# Editing a minibinder against a DUF5615 protein

A tryptophan on a strand marks the binding site of this bacterial DUF5615 domain-containing protein, a surface that also takes in helices and loops. The binder is a helical protein of 70 residues.

Target sequence: MKLLFDHNLSPQLVKLLADLFPESTHVYLLGMDQSEDQEVWNYAQNNDFTIVTRDSDYNELLTLRGFPPKVIWIRRGNCSTTAIETMLRSHLADIQALNDDLTLGVLTLY

Starting binder: NAREELRILIRRFAEFERRYREAMEAVIRRSGGRLSPEVERELRRIERRFLNTAEIYAEVFEKILRRLAQ

A model of the two together, with the target as the first chain:
Amino acid sequence: MKLLFDHNLSPQLVKLLADLFPESTHVYLLGMDQSEDQEVWNYAQNNDFTIVTRDSDYNELLTLRGFPPKVIWIRRGNCSTTAIETMLRSHLADIQALNDDLTLGVLTLY
Amino acid sequence: NAREELRILIRRFAEFERRYREAMEAVIRRSGGRLSPEVERELRRIERRFLNTAEIYAEVFEKILRRLAQ
């Protein structure tokens, strides 16, 4: 599973989680940090990424278009990059199960 | 346009509800109609996923309605 971290998450997560998600990247590393949500969506779809984001920007695309791509939506406020790393590590089983989600293709983490 | 988005949203929510119902029915069928603690946990897990997803649809629905009101 490959993660694509949105601009509202630190690019440091790519390196911090490389042991679990070695093919993951960040929109900044792709030169897409100023891209429209639809462009990031299309890139993730075409390159088999799961989008990781801190806001609801992709929910409209998910509901109107459906997966792929699937989305991990981090709803916890006011947390550090290391807290986000810990959250993703602690939910690894849920993240892996997202591959089999036939409903909306969203994992919401608090 | 917002009207077409509402039509799409309603259709996709109906598909989501159908998949939820089918998932619940499959658990019940696999259990032979018996409600063990393991079956109850699985049914509650499916319910939780449904409610979380329905919240997302509700939020998108409200966002589209606000655009129509402008």

That tryptophan, target Trp73, meets Ile56 on binder helix 2, while helix 1 lies against target Thr63 and Leu64. All structures and binding outcomes here are computer predictions, not measurements. Each mutant is made from, and compared with, the template, meaning the best design so far. Edits always refer to the binder.

## 1. V60N

Problem: Val60, on helix 2, rests against target Asn59, Glu60 and Thr63. What happens with asparagine in its place?

Solution: Predicted binding is weaker, so valine stays. The mutant cannot be placed reliably on the target, perhaps because burying a polar amide costs more than burying valine.

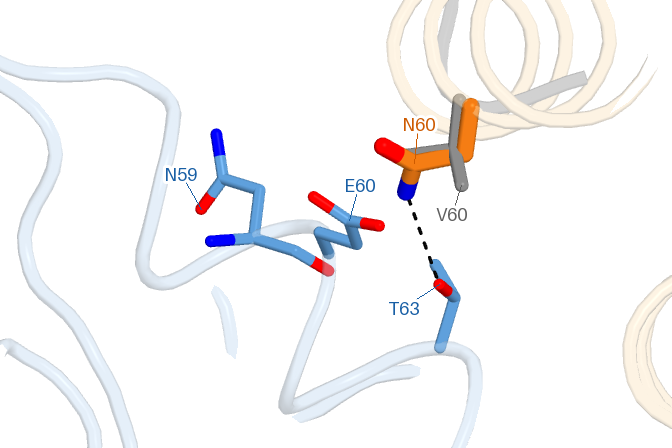
V60N, with the old side chain gray, the new one orange, and target Asn59, Glu60 and Thr63 blue. In every panel, a dashed line is a polar contact in that particular model; the description keeps to bonds found in a majority of the models.

## 2. E5I+I64D

Problem: Glu5, on helix 1, touches target Leu64 near the like-charged target Glu60, which Ile64 on helix 2 only grazes. How do isoleucine at 5 and aspartate at 64 fare together?

Solution: The pair is dropped, with far weaker predicted binding. No dependable bound structure emerges. Aspartate might repel target Glu60 or destabilize its own helix, but the two edits cannot be judged separately.

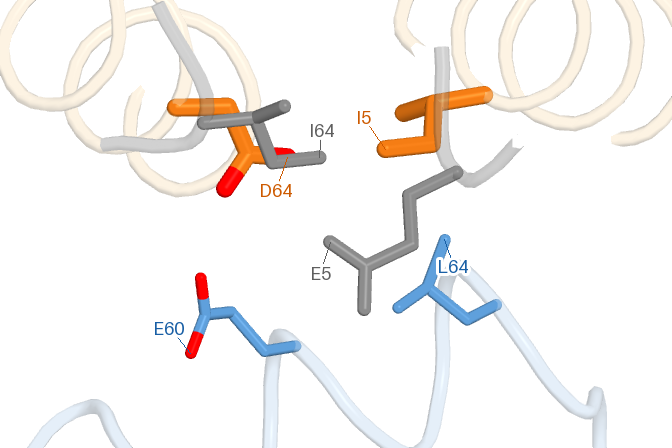
E5I+I64D beside target Glu60 and Leu64.

## 3. I8T+R12N

Problem: On helix 1, Ile8 contacts target Leu64, while Arg12 lies against target Thr63 and Leu64 and hydrogen-bonds to the former's backbone. What do threonine and asparagine change?

Solution: Predicted binding is stronger, and this mutant becomes the template. Thr8 still meets target Leu64, and Asn12 hydrogen-bonds to the backbone of target Thr63 and Leu64. Elsewhere, binder Leu9 and Arg49 gain contacts, including a salt bridge from Arg49 to target Asp94, while binder Phe16, Arg19 and Thr53 lose some packing. A short amide may suit this stretch of backbone, though neither edit is tested alone.

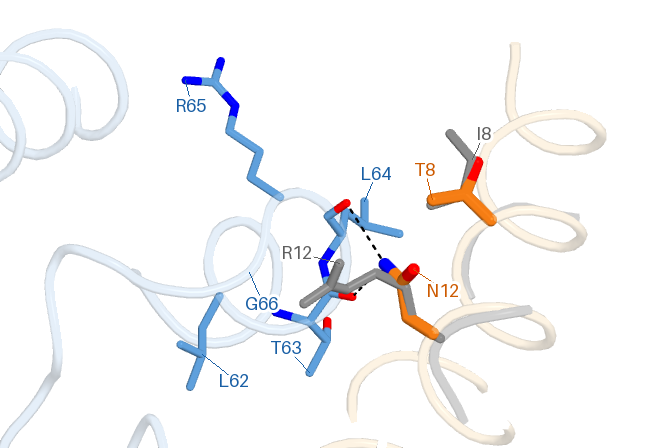
I8T+R12N with target Leu62 through Gly66.

## 4. T53W+V60Q

Problem: On helix 2, Thr53 skims target Leu104 and Val106, and Val60 sits against target Asn59 and Glu60. What follows from tryptophan at 53 and glutamine at 60?

Solution: Modelled binding is much weaker, and neither edit is kept. With no reliable placement of the mutant, crowding by tryptophan and the loss of a compact nonpolar valine are both possible causes.

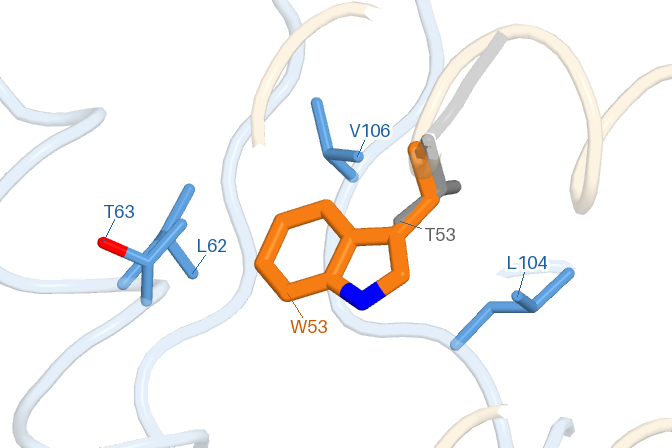
T53W among target Leu62, Thr63, Leu104 and Val106.

## 5. R19E

Problem: Arg19, on helix 1, hydrogen-bonds to the backbone of target Leu102 and leans on target Thr103. What does reversing its charge do?

Solution: It gives weaker predicted binding, so arginine remains. Glu19 only brushes target Thr103, and the salt bridge from binder Arg49 to target Asp94 disappears. Glutamate cannot donate a hydrogen bond to a backbone carbonyl, which probably contributes.

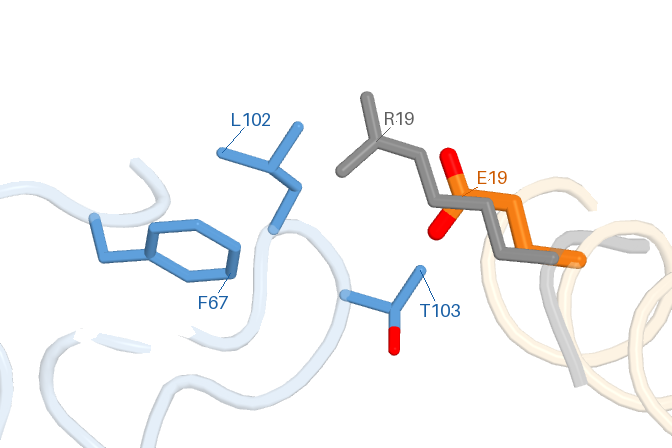
R19E near target Phe67, Leu102 and Thr103.

## 6. R67L

Problem: Arg67, near the end of helix 2, forms a salt bridge with target Glu60. How does leucine compare?

Solution: Computed binding is weaker, and the template stands. Leu67 finds no lasting partner, and binder Arg49 loses its bridge to target Asp94. New packing by binder Thr53 and Lys63 apparently fails to make up for the lost charge pairing.

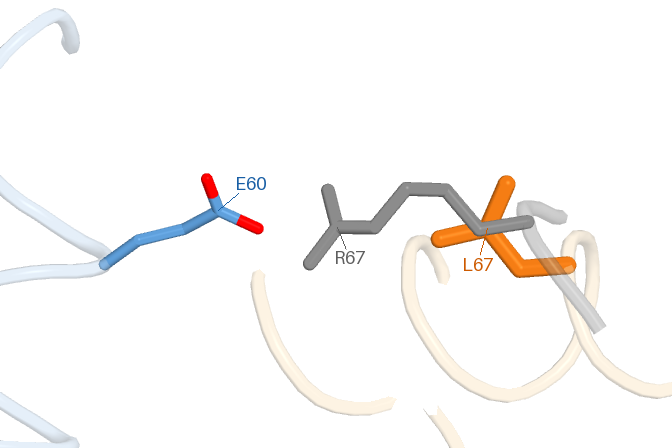
R67L opposite target Glu60.

## 7. E5Q

Problem: Glu5, early in helix 1, rests on target Leu64. What if it becomes glutamine, similar in shape but neutral?

Solution: The edit joins the template, with stronger predicted binding. Gln5 keeps the same contact, while binder Arg19 eases off target Thr103. The contacts do not explain the gain, though removing a negative charge near target Glu60 may relieve repulsion.

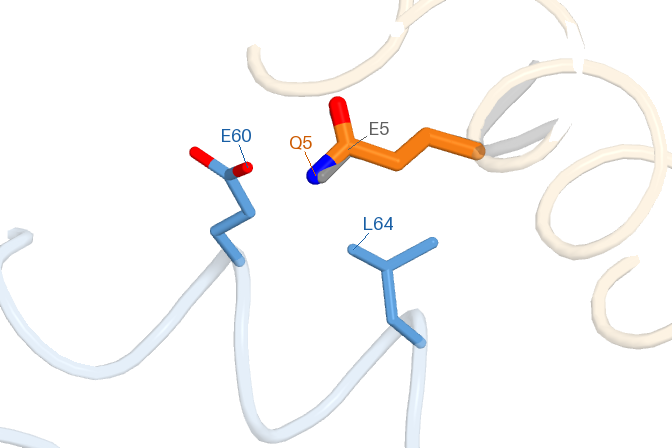
E5Q alongside target Glu60 and Leu64.

## 8. R49N

Problem: In the current template, Arg49 on helix 2 forms a salt bridge with target Asp101 and lies against target Leu104. What does the shorter, neutral asparagine bring?

Solution: Predicted binding grows stronger, and R49N is carried forward. Asn49 gives up the bridge but stays on target Leu104. Binder Arg19, Asn52 and Thr53 now settle against target Thr103, Thr108 and Val106, respectively, suggesting that a smaller residue lets the binder sit closer.

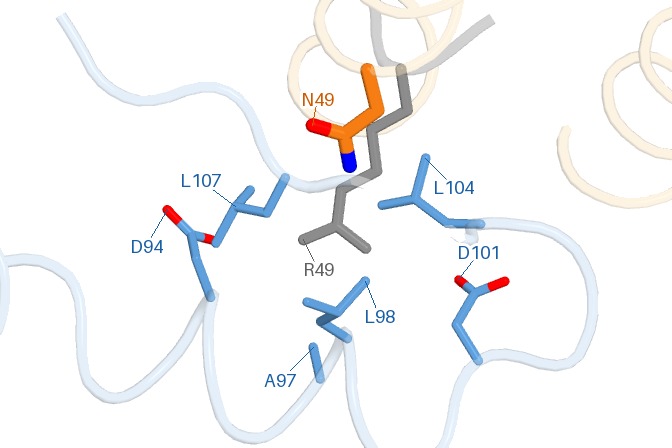
R49N amid target Asp94, Asp101, Leu104 and their neighbors.

## 9. L9Q

Problem: Leu9, on helix 1, nestles against target Thr63 and Leu64. How does glutamine fare there?

Solution: Far weaker predicted binding leaves leucine in place. Gln9 keeps both contacts and even adds a hydrogen bond to target Thr63. That bond probably cannot repay the cost of stripping water from an amide and losing leucine's hydrophobic surface.

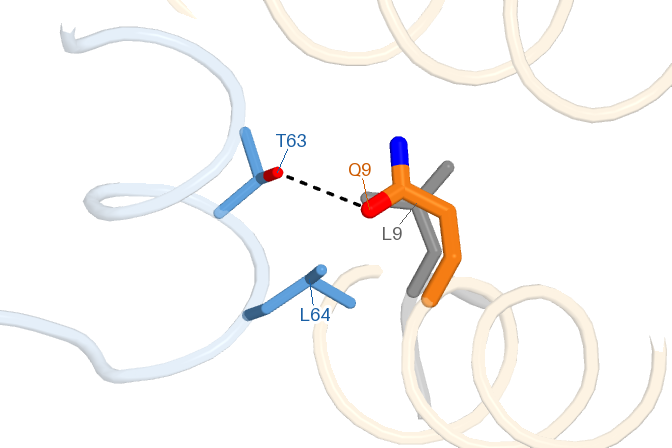
L9Q against target Thr63 and Leu64.

## 10. N52D

Problem: Asn52, on helix 2, touches target Thr108 and hydrogen-bonds to target Tyr110. What comes of turning its amide into an acid?

Solution: Predicted binding is about the same, and the template keeps asparagine. Asp52 preserves both interactions and also rests against target Tyr110. Shape and hydrogen bonding seem to matter more here than charge.

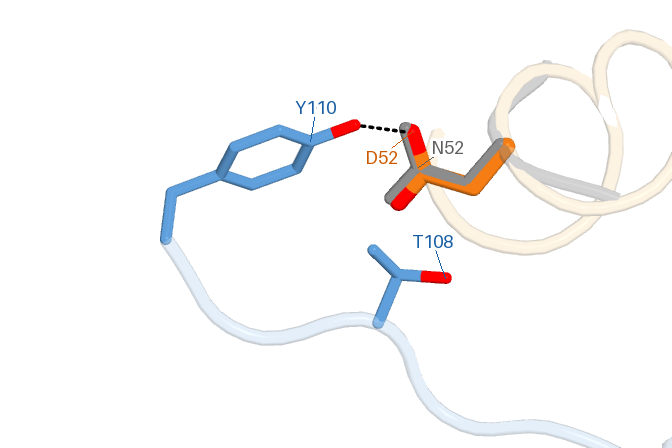
N52D with target Thr108 and Tyr110.

## 11. F16W

Problem: Phe16, on helix 1, makes only glancing contact with target Thr103. What does a larger ring do?

Solution: Binding is predicted to be weaker, so the edit is set aside. Trp16 gains a hydrogen bond to the backbone of target Thr103, which leaves the decline unexplained by the contacts.

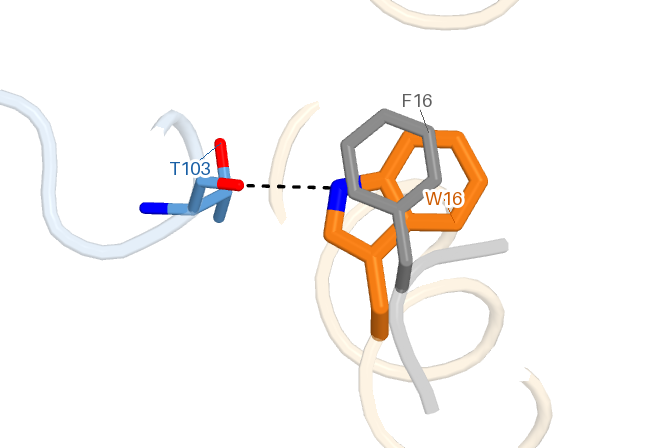
F16W next to target Thr103.

## 12. E55D

Problem: Glu55, on helix 2, forms a salt bridge with target Arg75. What if the side chain is one carbon shorter?

Solution: Computed binding is essentially unchanged, and glutamate stays. Asp55 has no persistent target contact, so this bridge may add little, perhaps because binder Glu59 pairs with the same arginine.

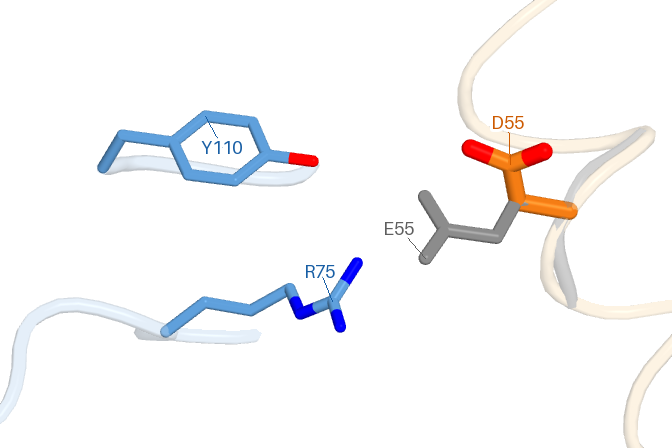
E55D near target Arg75 and Tyr110.

## 13. V60F

Problem: Val60 meets target Asn59 and Glu60 from helix 2. How does phenylalanine, also nonpolar but larger, compare?

Solution: Predicted binding is far weaker, and valine is retained. Phe60 contacts target Glu60 and Leu64, leaving target Asn59, and binder Lys63 replaces Arg67 as the salt-bridge partner of target Glu60. The ring likely needs more room than the site offers.

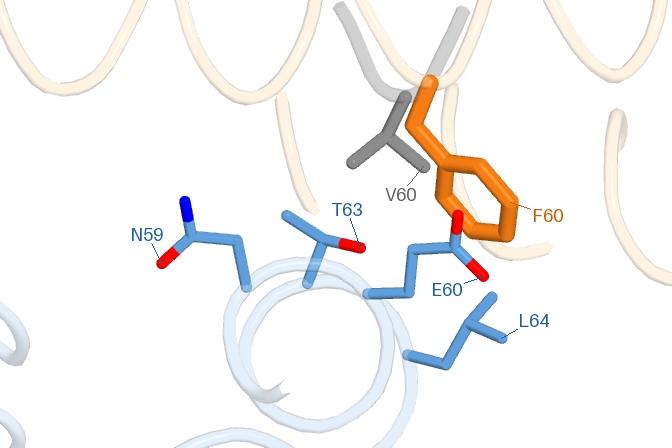
V60F among target Asn59, Glu60, Thr63 and Leu64.

## 14. E59D

Problem: Glu59, on helix 2, also pairs with target Arg75. What happens when this acid is shortened?

Solution: Modelled binding holds roughly level, so the template is unchanged. Asp59 loses steady contact with the target. The neighboring binder Glu55 may suffice, and salt bridges exposed to water often contribute little.

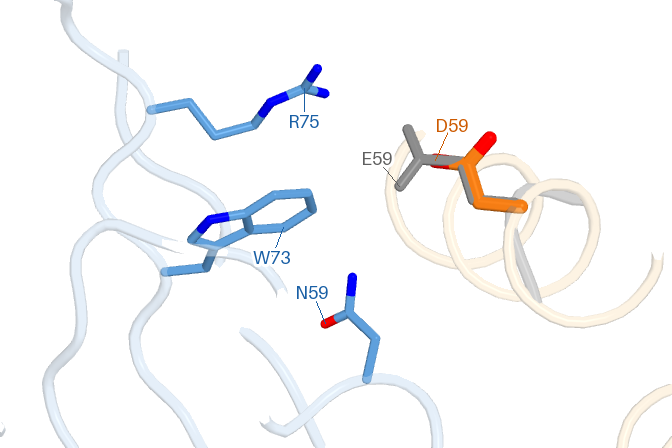
E59D beside target Asn59, Trp73 and Arg75.

## 15. L9T

Problem: Leu9 contacts target Thr63 and Leu64 from helix 1. What is the effect of the smaller threonine?

Solution: The mutant is discarded, its predicted binding much weaker. Thr9 hardly reaches target Leu64, although binder Val60 picks up target Thr63. Taken with L9Q, this suggests that the position needs both reach and nonpolar character.

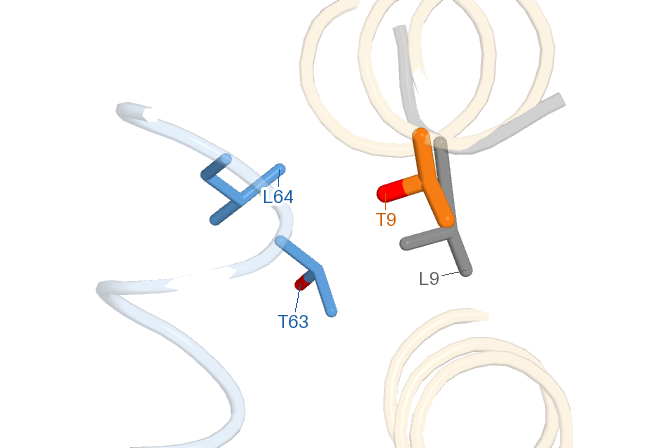
L9T with target Thr63 and Leu64.

## 16. N52H

Problem: Asn52, on helix 2, lies against target Thr108 and hydrogen-bonds to target Tyr110. What changes with histidine?

Solution: Predicted binding is weaker, so asparagine stays. His52 hydrogen-bonds to target Thr108 instead. Binder Arg45 and Asn49 engage target Asp101, but binder Arg19 and Thr53 lose packing and Glu55 loses its bridge. Since aspartate is tolerated, the ring's bulk may be shifting the interface.

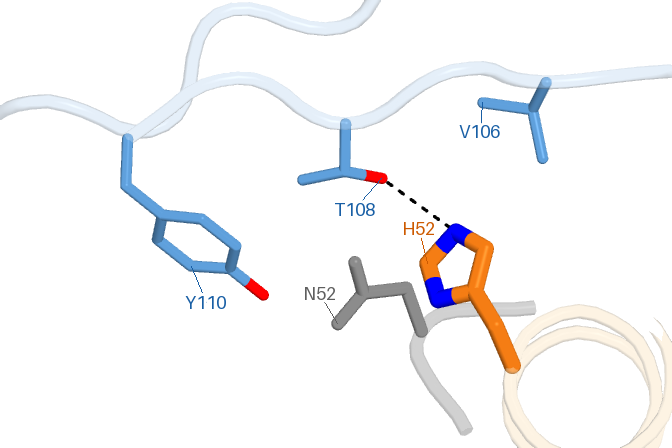
N52H near target Val106, Thr108 and Tyr110.

## What the target asks of a binder

The best design is mutant 8, which carries E5Q+I8T+R12N+R49N. Its interface is confidently modelled, and its predicted binding is far stronger than that of the starting binder.

Final binder: NAREQLRTLIRNFAEFERRYREAMEAVIRRSGGRLSPEVERELRRIERNFLNTAEIYAEVFEKILRRLAQ

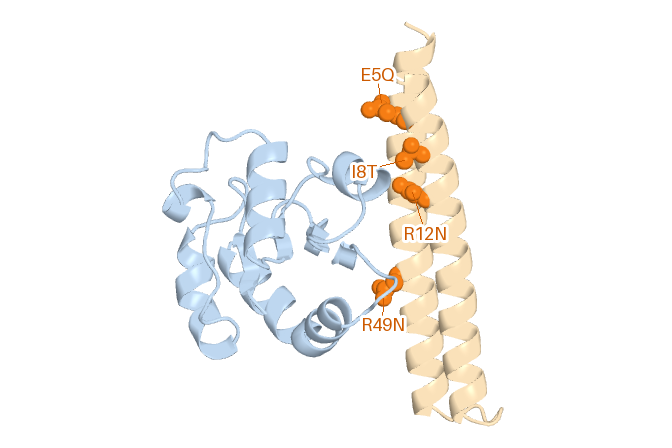
The final complex, with the target pale blue, the binder pale orange and the side chains changed by E5Q+I8T+R12N+R49N as orange spheres.

Along the target helix from Asn59 to Leu64, the predictions favor nonpolar side chains of fitting size: leucine at binder position 9 and valine at 60. Around them, they favor neutral glutamine at 5, the Thr8 and Asn12 combination, and Arg67 opposite target Glu60. Binder Ile56 covers target Trp73 and Val106, and binder Tyr57 meets target Thr63, though neither is tested by an edit.

Along target Leu102 to Tyr110, the predictions favor Arg19 as the binder's hydrogen-bond donor to the backbone, with small polar residues at 49 and 52. Either binder acid facing target Arg75 can be shortened on its own with little predicted effect.

The changes to avoid, by these predictions, are polar residues at 9 or 60, larger rings at 16, 52 or 60, an acid at 19 and leucine at 67. An added hydrogen bond is no guarantee of stronger predicted binding when the side chain's size or polarity does not suit its surroundings.